# A minibinder interface on a putative acetyltransferase

## The covered surface

The binder covers a surface of a putative acetyltransferase from Bacilli where helices and strands form an aromatic-rich pocket with charged edges. The structures are model-generated, and every effect on binding is a prediction from assessing them, not a measurement.

Target sequence: MIKKLENMDSELIEKISYIWLNSNLDAHDFIKRDYWVDNFTKVKTMFPDSTIYVYYADNQIVGFAGLYEQYIAGIFIIENYRNKGIGRLILERLKKDYNALNLHVYEKNQGAMRFYTKHHFEIRSKEFEAETQEYEYFMEWHSH

Starting binder, 73 residues: MKLSKEEKKKIKKFKKKFKKLLKKNEEKLEKAGEEGKLKEFIAMLMRKIGANPKNPRYFRIAAILVYRDAWKS

Predicted starting complex, target first:
Amino acid sequence: MIKKLENMDSELIEKISYIWLNSNLDAHDFIKRDYWVDNFTKVKTMFPDSTIYVYYADNQIVGFAGLYEQYIAGIFIIENYRNKGIGRLILERLKKDYNALNLHVYEKNQGAMRFYTKHHFEIRSKEFEAETQEYEYFMEWHSH
Amino acid sequence: MKLSKEEKKKIKKFKKKFKKLLKKNEEKLEKAGEEGKLKEFIAMLMRKIGANPKNPRYFRIAAILVYRDAWKS
């Protein structure tokens, strides 16, 4: 079940912050763990200003998406629930609520690249990120 | 709306300046988030590099850079 959050209490913020942290540690092993740990408190302070969609399964939050307007800051799913179509279901809900969506994906994150391409996102530009020394693609989807 | 080559160049230059300033102000970003003043923080940084925070295109670009910095950078 997917729910667009209207309000977030501190318990909910804690739960999604750990999903954010663990998902990034899993997906980005080419980046040092301290990088994600050092950003943990900063990103947590931004959740209340963000649009958040949560996915519930088995009486728990197993994934979420965070957005600024139509920009997808990320889609995160806990390990045991990955590769079960949950990412697709979240994205389908976002496509119902938005006429356009955009995001950045690291070039080396081939799984995410395949996922968004499969779901009709198109590459608009390629950008070098000096801080990570990695290339990212800017991708868009439009409902037309 | 199509962006001219000149407009794309201006945006690239703005992004570079804003990213550099954002990196120098990471601690202030966290405090702004704690206080619920994220938009004011973004506007302040834009003004420091001579950009107009009331320009909706540039404000959106700046906000996305802040989200990239915090969520995935």

Binder helix 3 places W71 in the pocket, among target W20, V43, M46, F47, F64 and F76. Helix 1 runs past target K42 and T45, and helix 2 meets target M46 and D49. Each trial mutates the incumbent, the best binder so far, and is compared with it.

## The pocket entrance

Trial 1 combines R68S and S73I, and predicted affinity falls sharply. On helix 3, serine gives up arginine's salt bridges to target E127 and E136 and its hydrogen bond to H104. In the terminal loop, isoleucine trades hydrogen bonds with target Y35 for packing on H28, G74 and F76. Either polar loss could be responsible.

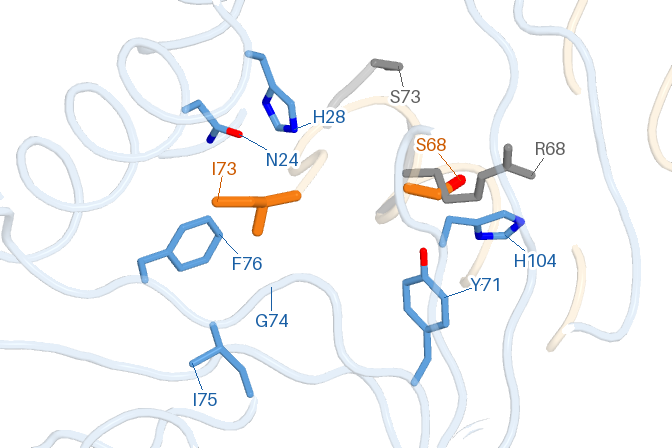
S73I and R68S near target H28, F76 and H104, with the old binder laid onto the new pose; old side chains are gray, new ones orange and target residues blue. These views use one predicted model apiece and draw its polar contacts as dashes; the text counts only contacts that most of the models share.

With L29D and K72V in trial 2, predicted affinity drops steeply. Binder L29 had packed on target K42, and the K72 backbone had hydrogen-bonded to target Y106. The variant has no reliable pose, so the cause is unresolved.

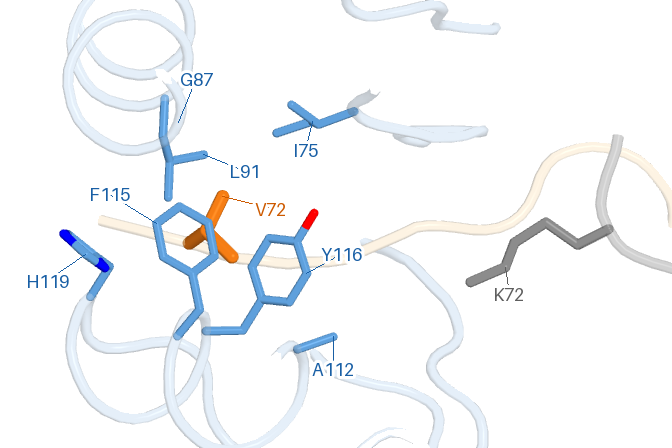
K72V, laid onto the earlier pose, with target I75, L91, F115 and Y116.

Trial 3 makes K72Y alone, and predicted affinity falls. The backbone hydrogen bond to target Y106 disappears, and the ring only grazes target Y35, W36 and their neighbours, apparently adding bulk without useful packing.

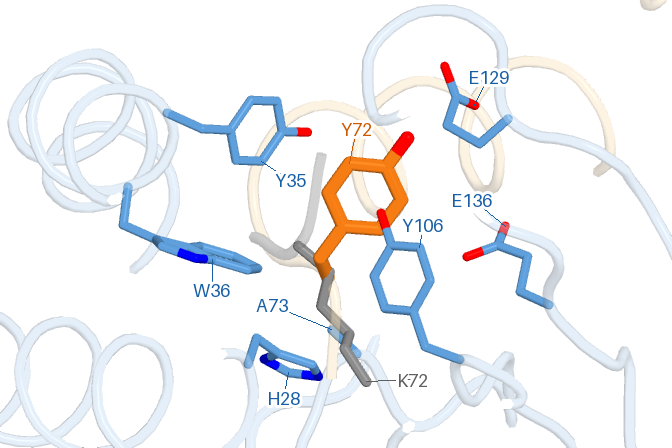
K72Y with target Y35, W36 and Y106.

Predicted affinity falls far when trial 4 pairs L38A with A70F. The first shortens a side chain resting on target M46 and D49; the second enlarges one against target K42 and M46. Lost packing and crowding are both plausible, but the pose is too uncertain to tell.

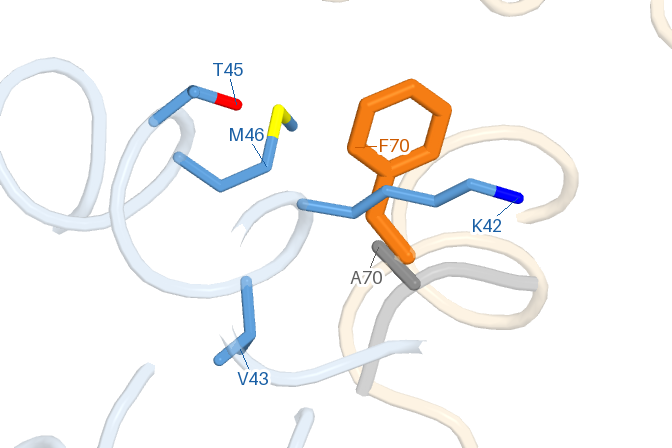
A70F with target K42, V43, T45 and M46.

Trial 5, Y67L, lowers predicted affinity sharply. The helix 3 tyrosine had packed on target M46, Y68 and Y71 and hydrogen-bonded to S50 and the D49 backbone. No dependable pose emerges, suggesting that leucine cannot replace a flat ring here.

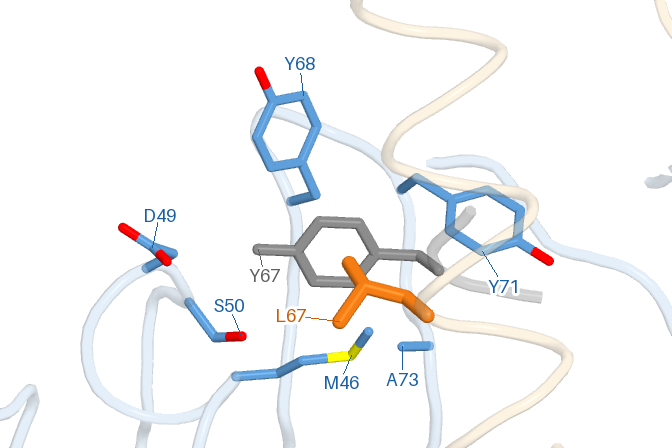
Y67L with target M46, S50, Y68 and Y71.

## The flanks around target K42, M46 and Y68

In trial 6, E26D and A63G leave predicted affinity about level. The shorter acid keeps the salt bridge to target K42. Glycine loses most contact with target Y68, but binder I64 now packs there, perhaps compensating. The incumbent stays.

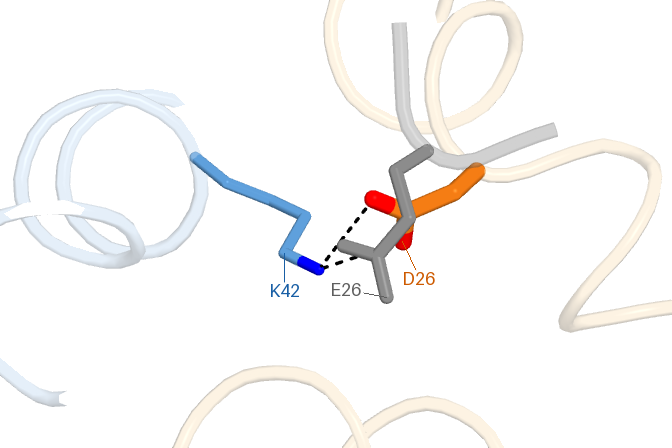
E26D with target K42.

Trial 7 introduces R60N, I64T and A70E, and predicted affinity plunges. The original residues supplied, respectively, a salt bridge to target E69, packing on Y71, and packing on K42 and M46. Polar replacements may suit the packed sites poorly, but without a credible pose no mutation can be singled out.

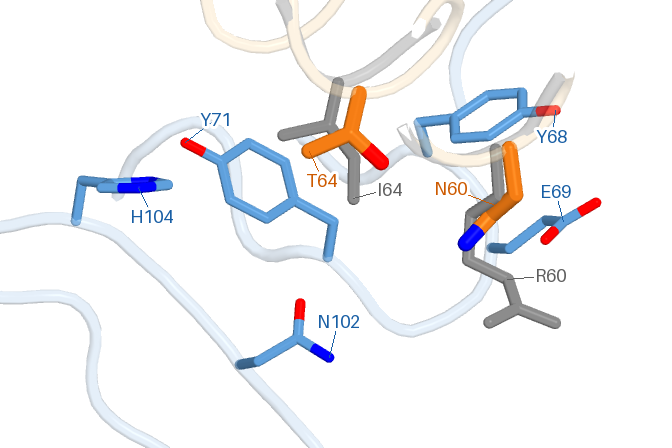
R60N and I64T, laid onto the earlier pose, with target Y68, E69 and Y71.

E27K, in trial 8, has no clear effect on predicted affinity and is not kept. Neither residue at this helix 1 position makes steady target contact, which probably explains why reversing the charge is tolerated.

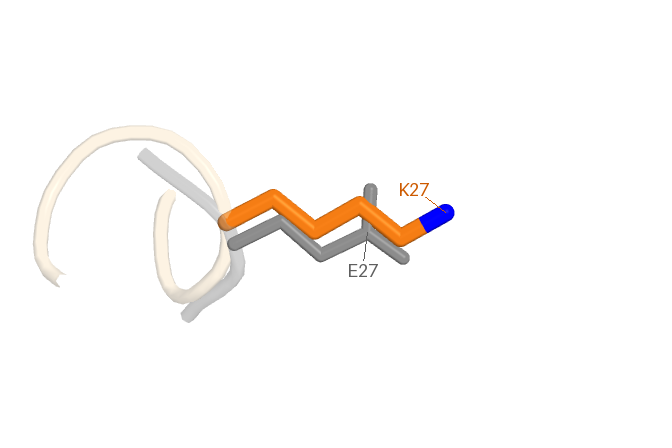
E27K, with no target residue near enough to draw.

Predicted affinity also holds steady with V66M in trial 9. Methionine packs on target M46, which valine only brushed, while binder Y67 loses its hydrogen bond to the target D49 backbone. These effects may cancel, and valine remains.

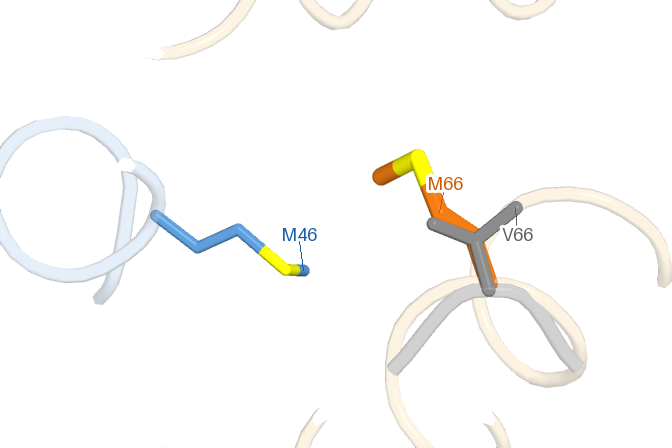
V66M with target M46.

## Helix 3 and the adjoining helix 2 contact

Trial 10 makes A70G, and predicted affinity rises. Glycine makes only light contact with target K42 and M46, where alanine packed. However, binder W71 gains packing and a hydrogen bond with target S50, Y67 loses its own bond to S50, and binder K23 forms a salt bridge with target E129. Removing the methyl group may let the tryptophan settle more fully. This variant becomes the incumbent.

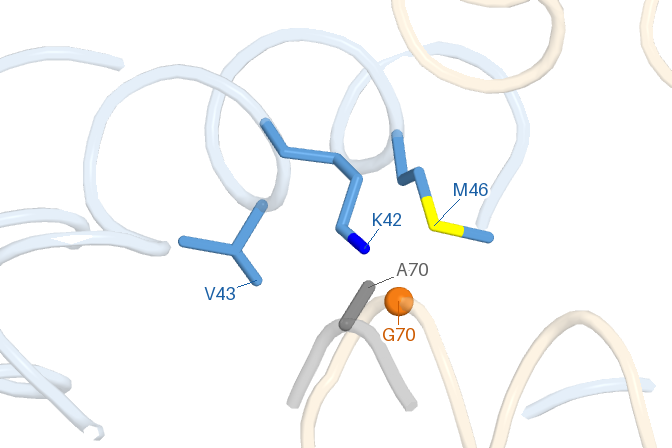
A70G with target K42, V43 and M46.

R60Y follows in trial 11, and predicted affinity falls heavily. Arginine scarcely touches the target in the incumbent, whereas tyrosine packs on target Y68, E69 and Q70 and hydrogen-bonds to N102. Yet binder W71 loses its contacts with target S50, so the peripheral gain may disturb the pocket fit.

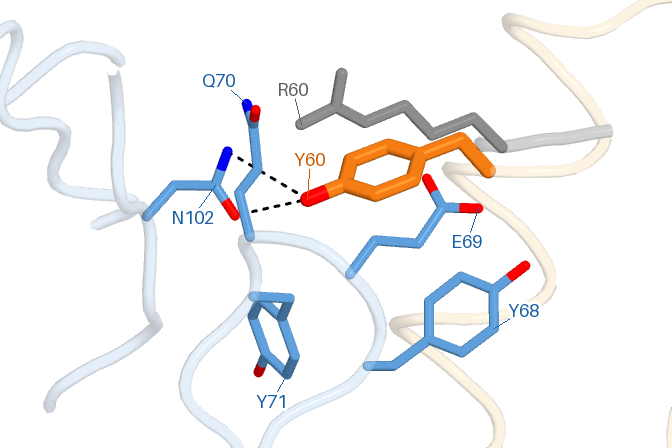
R60Y with target Y68, E69, Q70 and N102.

Trial 12 tests L38A alone, with a large fall in predicted affinity. Alanine no longer reaches target M46 or D49, and binder L29 and D69 lose their contacts with target K42. The leucine appears to brace this side of the interface, and its removal may account for trial 4 as well.

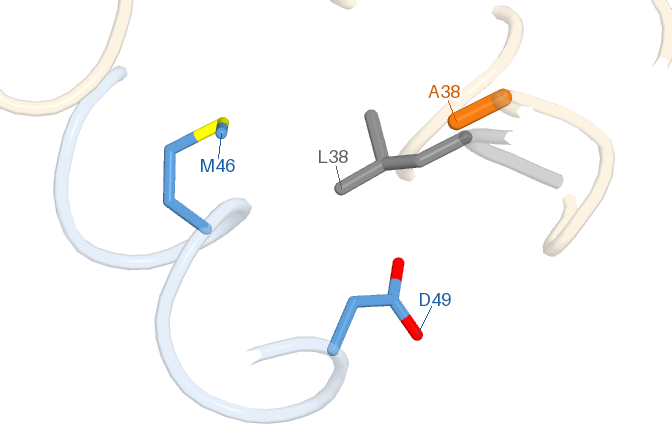
L38A with target M46 and D49.

In trial 13, L29V, W71F and S73D together cut predicted affinity severely. Valine largely withdraws from target K42. Phenylalanine stays in the pocket but loses packing on target W20, S50, I52 and F64, and lacks the indole NH to bond with S50. Aspartate drops serine's hydrogen bond to target Y71. All three could contribute.

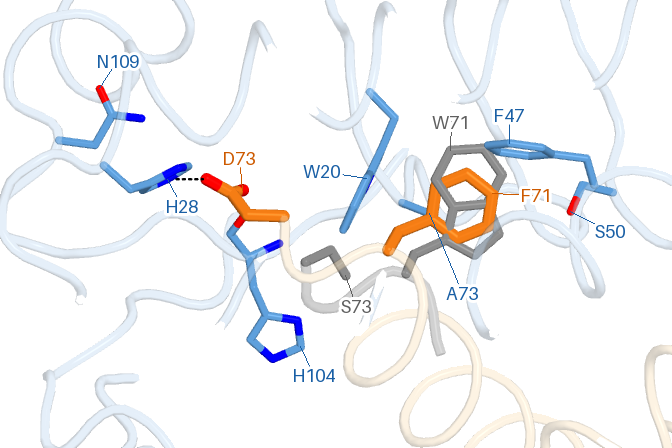
W71F and S73D with target W20, F47, S50 and H104.

Predicted affinity falls with L38I, A63V and I64M in trial 14. Isoleucine and valine retain their predecessors' packing partners, and methionine extends from target Y71 to H104 and F138. Binder W71 nevertheless loses packing on target S50, and the K23 salt bridge breaks. These hydrophobic replacements may shift the binder slightly.

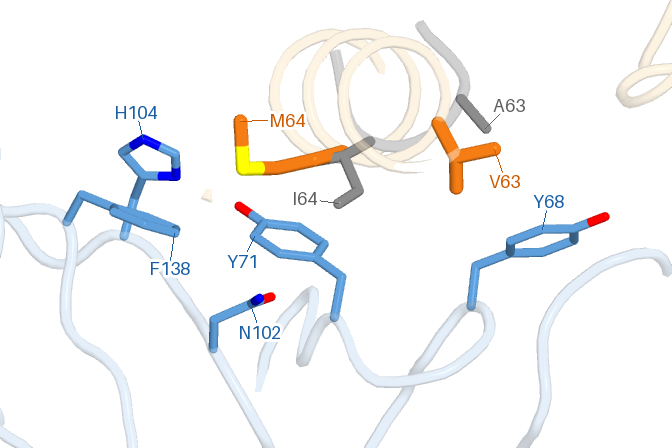
I64M and A63V with target Y68, Y71, H104 and F138.

Trial 15 joins G36R to R68S, and predicted affinity falls sharply. The loop glycine had lain lightly against target D49, while the arginine had engaged target Y71, H104, E127 and E136. The new pose is unreliable. Serine at 68 is shared with trial 1, which casts suspicion on it without isolating it.

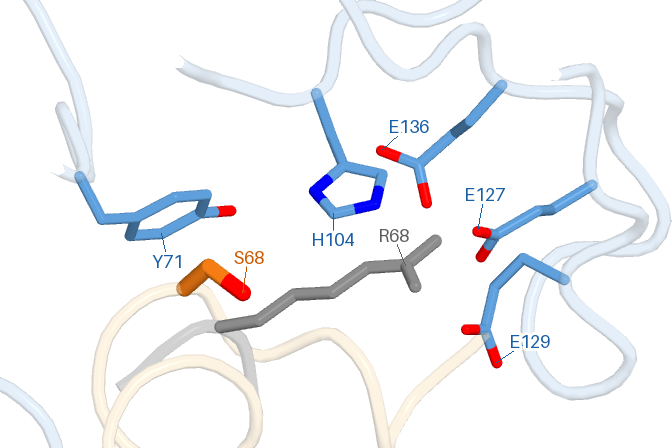
R68S, laid onto the earlier pose, with target H104, E127 and E136.

## The aromatic rim and its polar edges

With L29M and Y67F in trial 16, predicted affinity rises. Methionine keeps contact with target K42 and also reaches M46. Phenylalanine preserves the packing on target M46, D49, S50 and Y68 while giving up the hydrogen bond to the D49 backbone. Read alongside Y67L, this suggests the ring matters more than its hydroxyl. The gain belongs to the pair, and both carry forward.

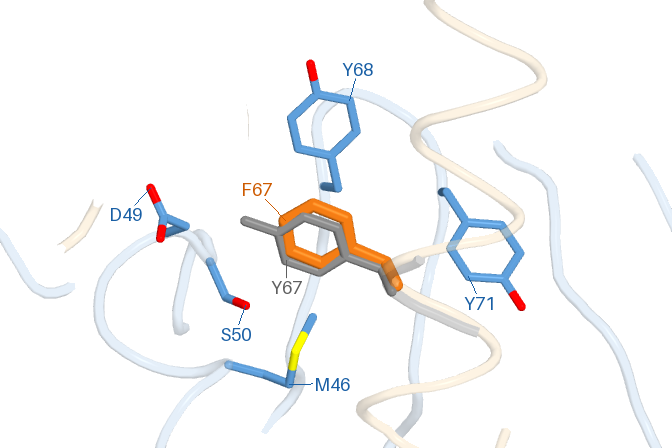
Y67F with target M46, D49, S50 and Y68.

Trial 17 makes R60D, D69Y and W71F, and predicted affinity falls. Aspartate loses arginine's hydrogen bond to target Q70, and tyrosine gives up the salt bridge to target K42 without finding a steady partner. Phenylalanine again fills less of the pocket, although its share of the loss is unknown.

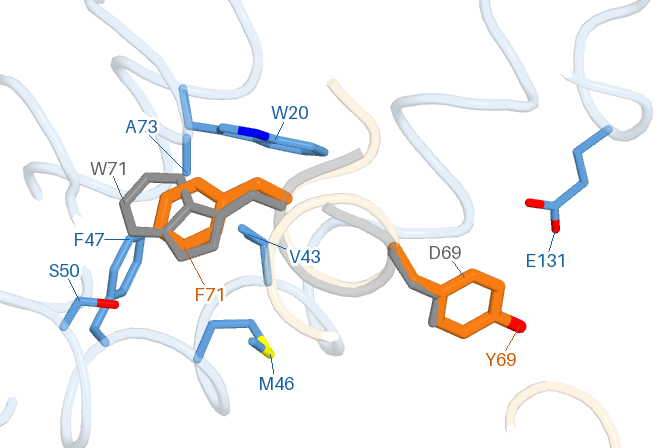
W71F and D69Y with target W20, F47, S50 and E131.

L38N, F59L and S73H, in trial 18, bring a steep decline in predicted affinity. Asparagine contacts target D49 but abandons M46, and leucine loses a faint contact with target Y68. Histidine exchanges target Y71 and A73 for H104 and E136. Binder M29 also leaves target M46, so weaker hydrophobic cover there is a plausible cause.

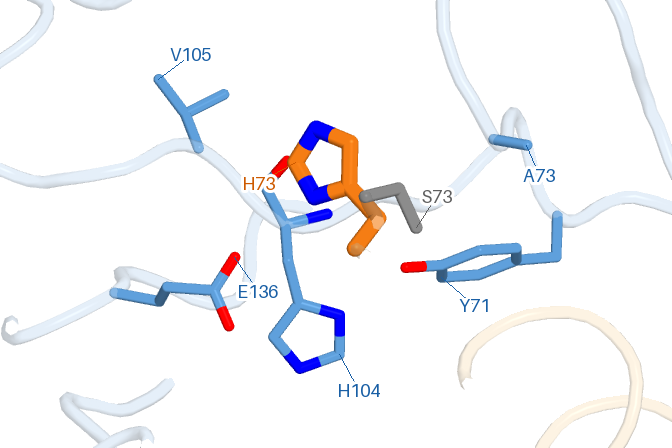
S73H with target Y71, A73, H104 and E136.

Trial 19 combines E6K, R60E and R68H, and predicted affinity rises. Position 6 has no steady target contact before or after, and glutamate at 60 keeps the hydrogen bond to target Q70. Histidine gives up arginine's salt bridges but still packs on target Y71 and H104, and now packs on and hydrogen-bonds to E136. A compact polar ring may suit this site, though the mutations are not tested separately. All three are kept.

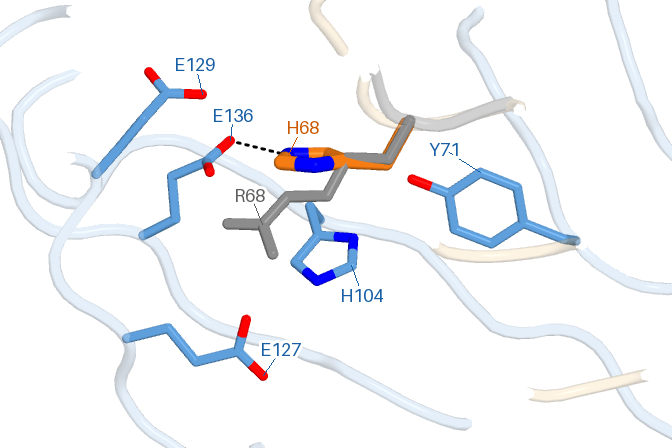
R68H with target Y71, H104 and E136.

## The whole interface

The best design is the trial 19 variant, carrying E6K, L29M, R60E, Y67F, R68H and A70G. Its predicted affinity is far above that of the start, and its interface is modelled with confidence.

Final binder: MKLSKKEKKKIKKFKKKFKKLLKKNEEKMEKAGEEGKLKEFIAMLMRKIGANPKNPRYFEIAAILVFHDGWKS

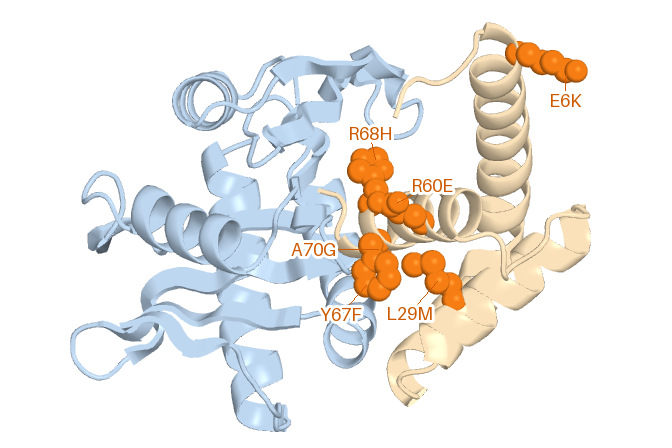
The final complex, with the target pale blue, the binder pale orange and side chains that differ from the start as orange spheres.

The predictions favor a tryptophan at binder position 71, filling the aromatic pocket and hydrogen-bonding to target S50, with glycine beside it at 70. Around target M46, they favor an aromatic ring at 67, leucine at 38 and a long hydrophobic side chain at 29. Position 68 suits histidine or arginine, which can both pack against target H104 and engage E136. The best design also keeps acids at 26 and 69 facing target K42, lysine at 72 and serine at 73.

The predictions argue against alanine at 38, leucine at 67 and tyrosine at 60 or 72, each tested alone. Serine at 68, phenylalanine at 71 and replacements at 73 also look unfavorable, though only in combinations. Added contacts at the edge appear to be a poor trade when they loosen the tryptophan's fit.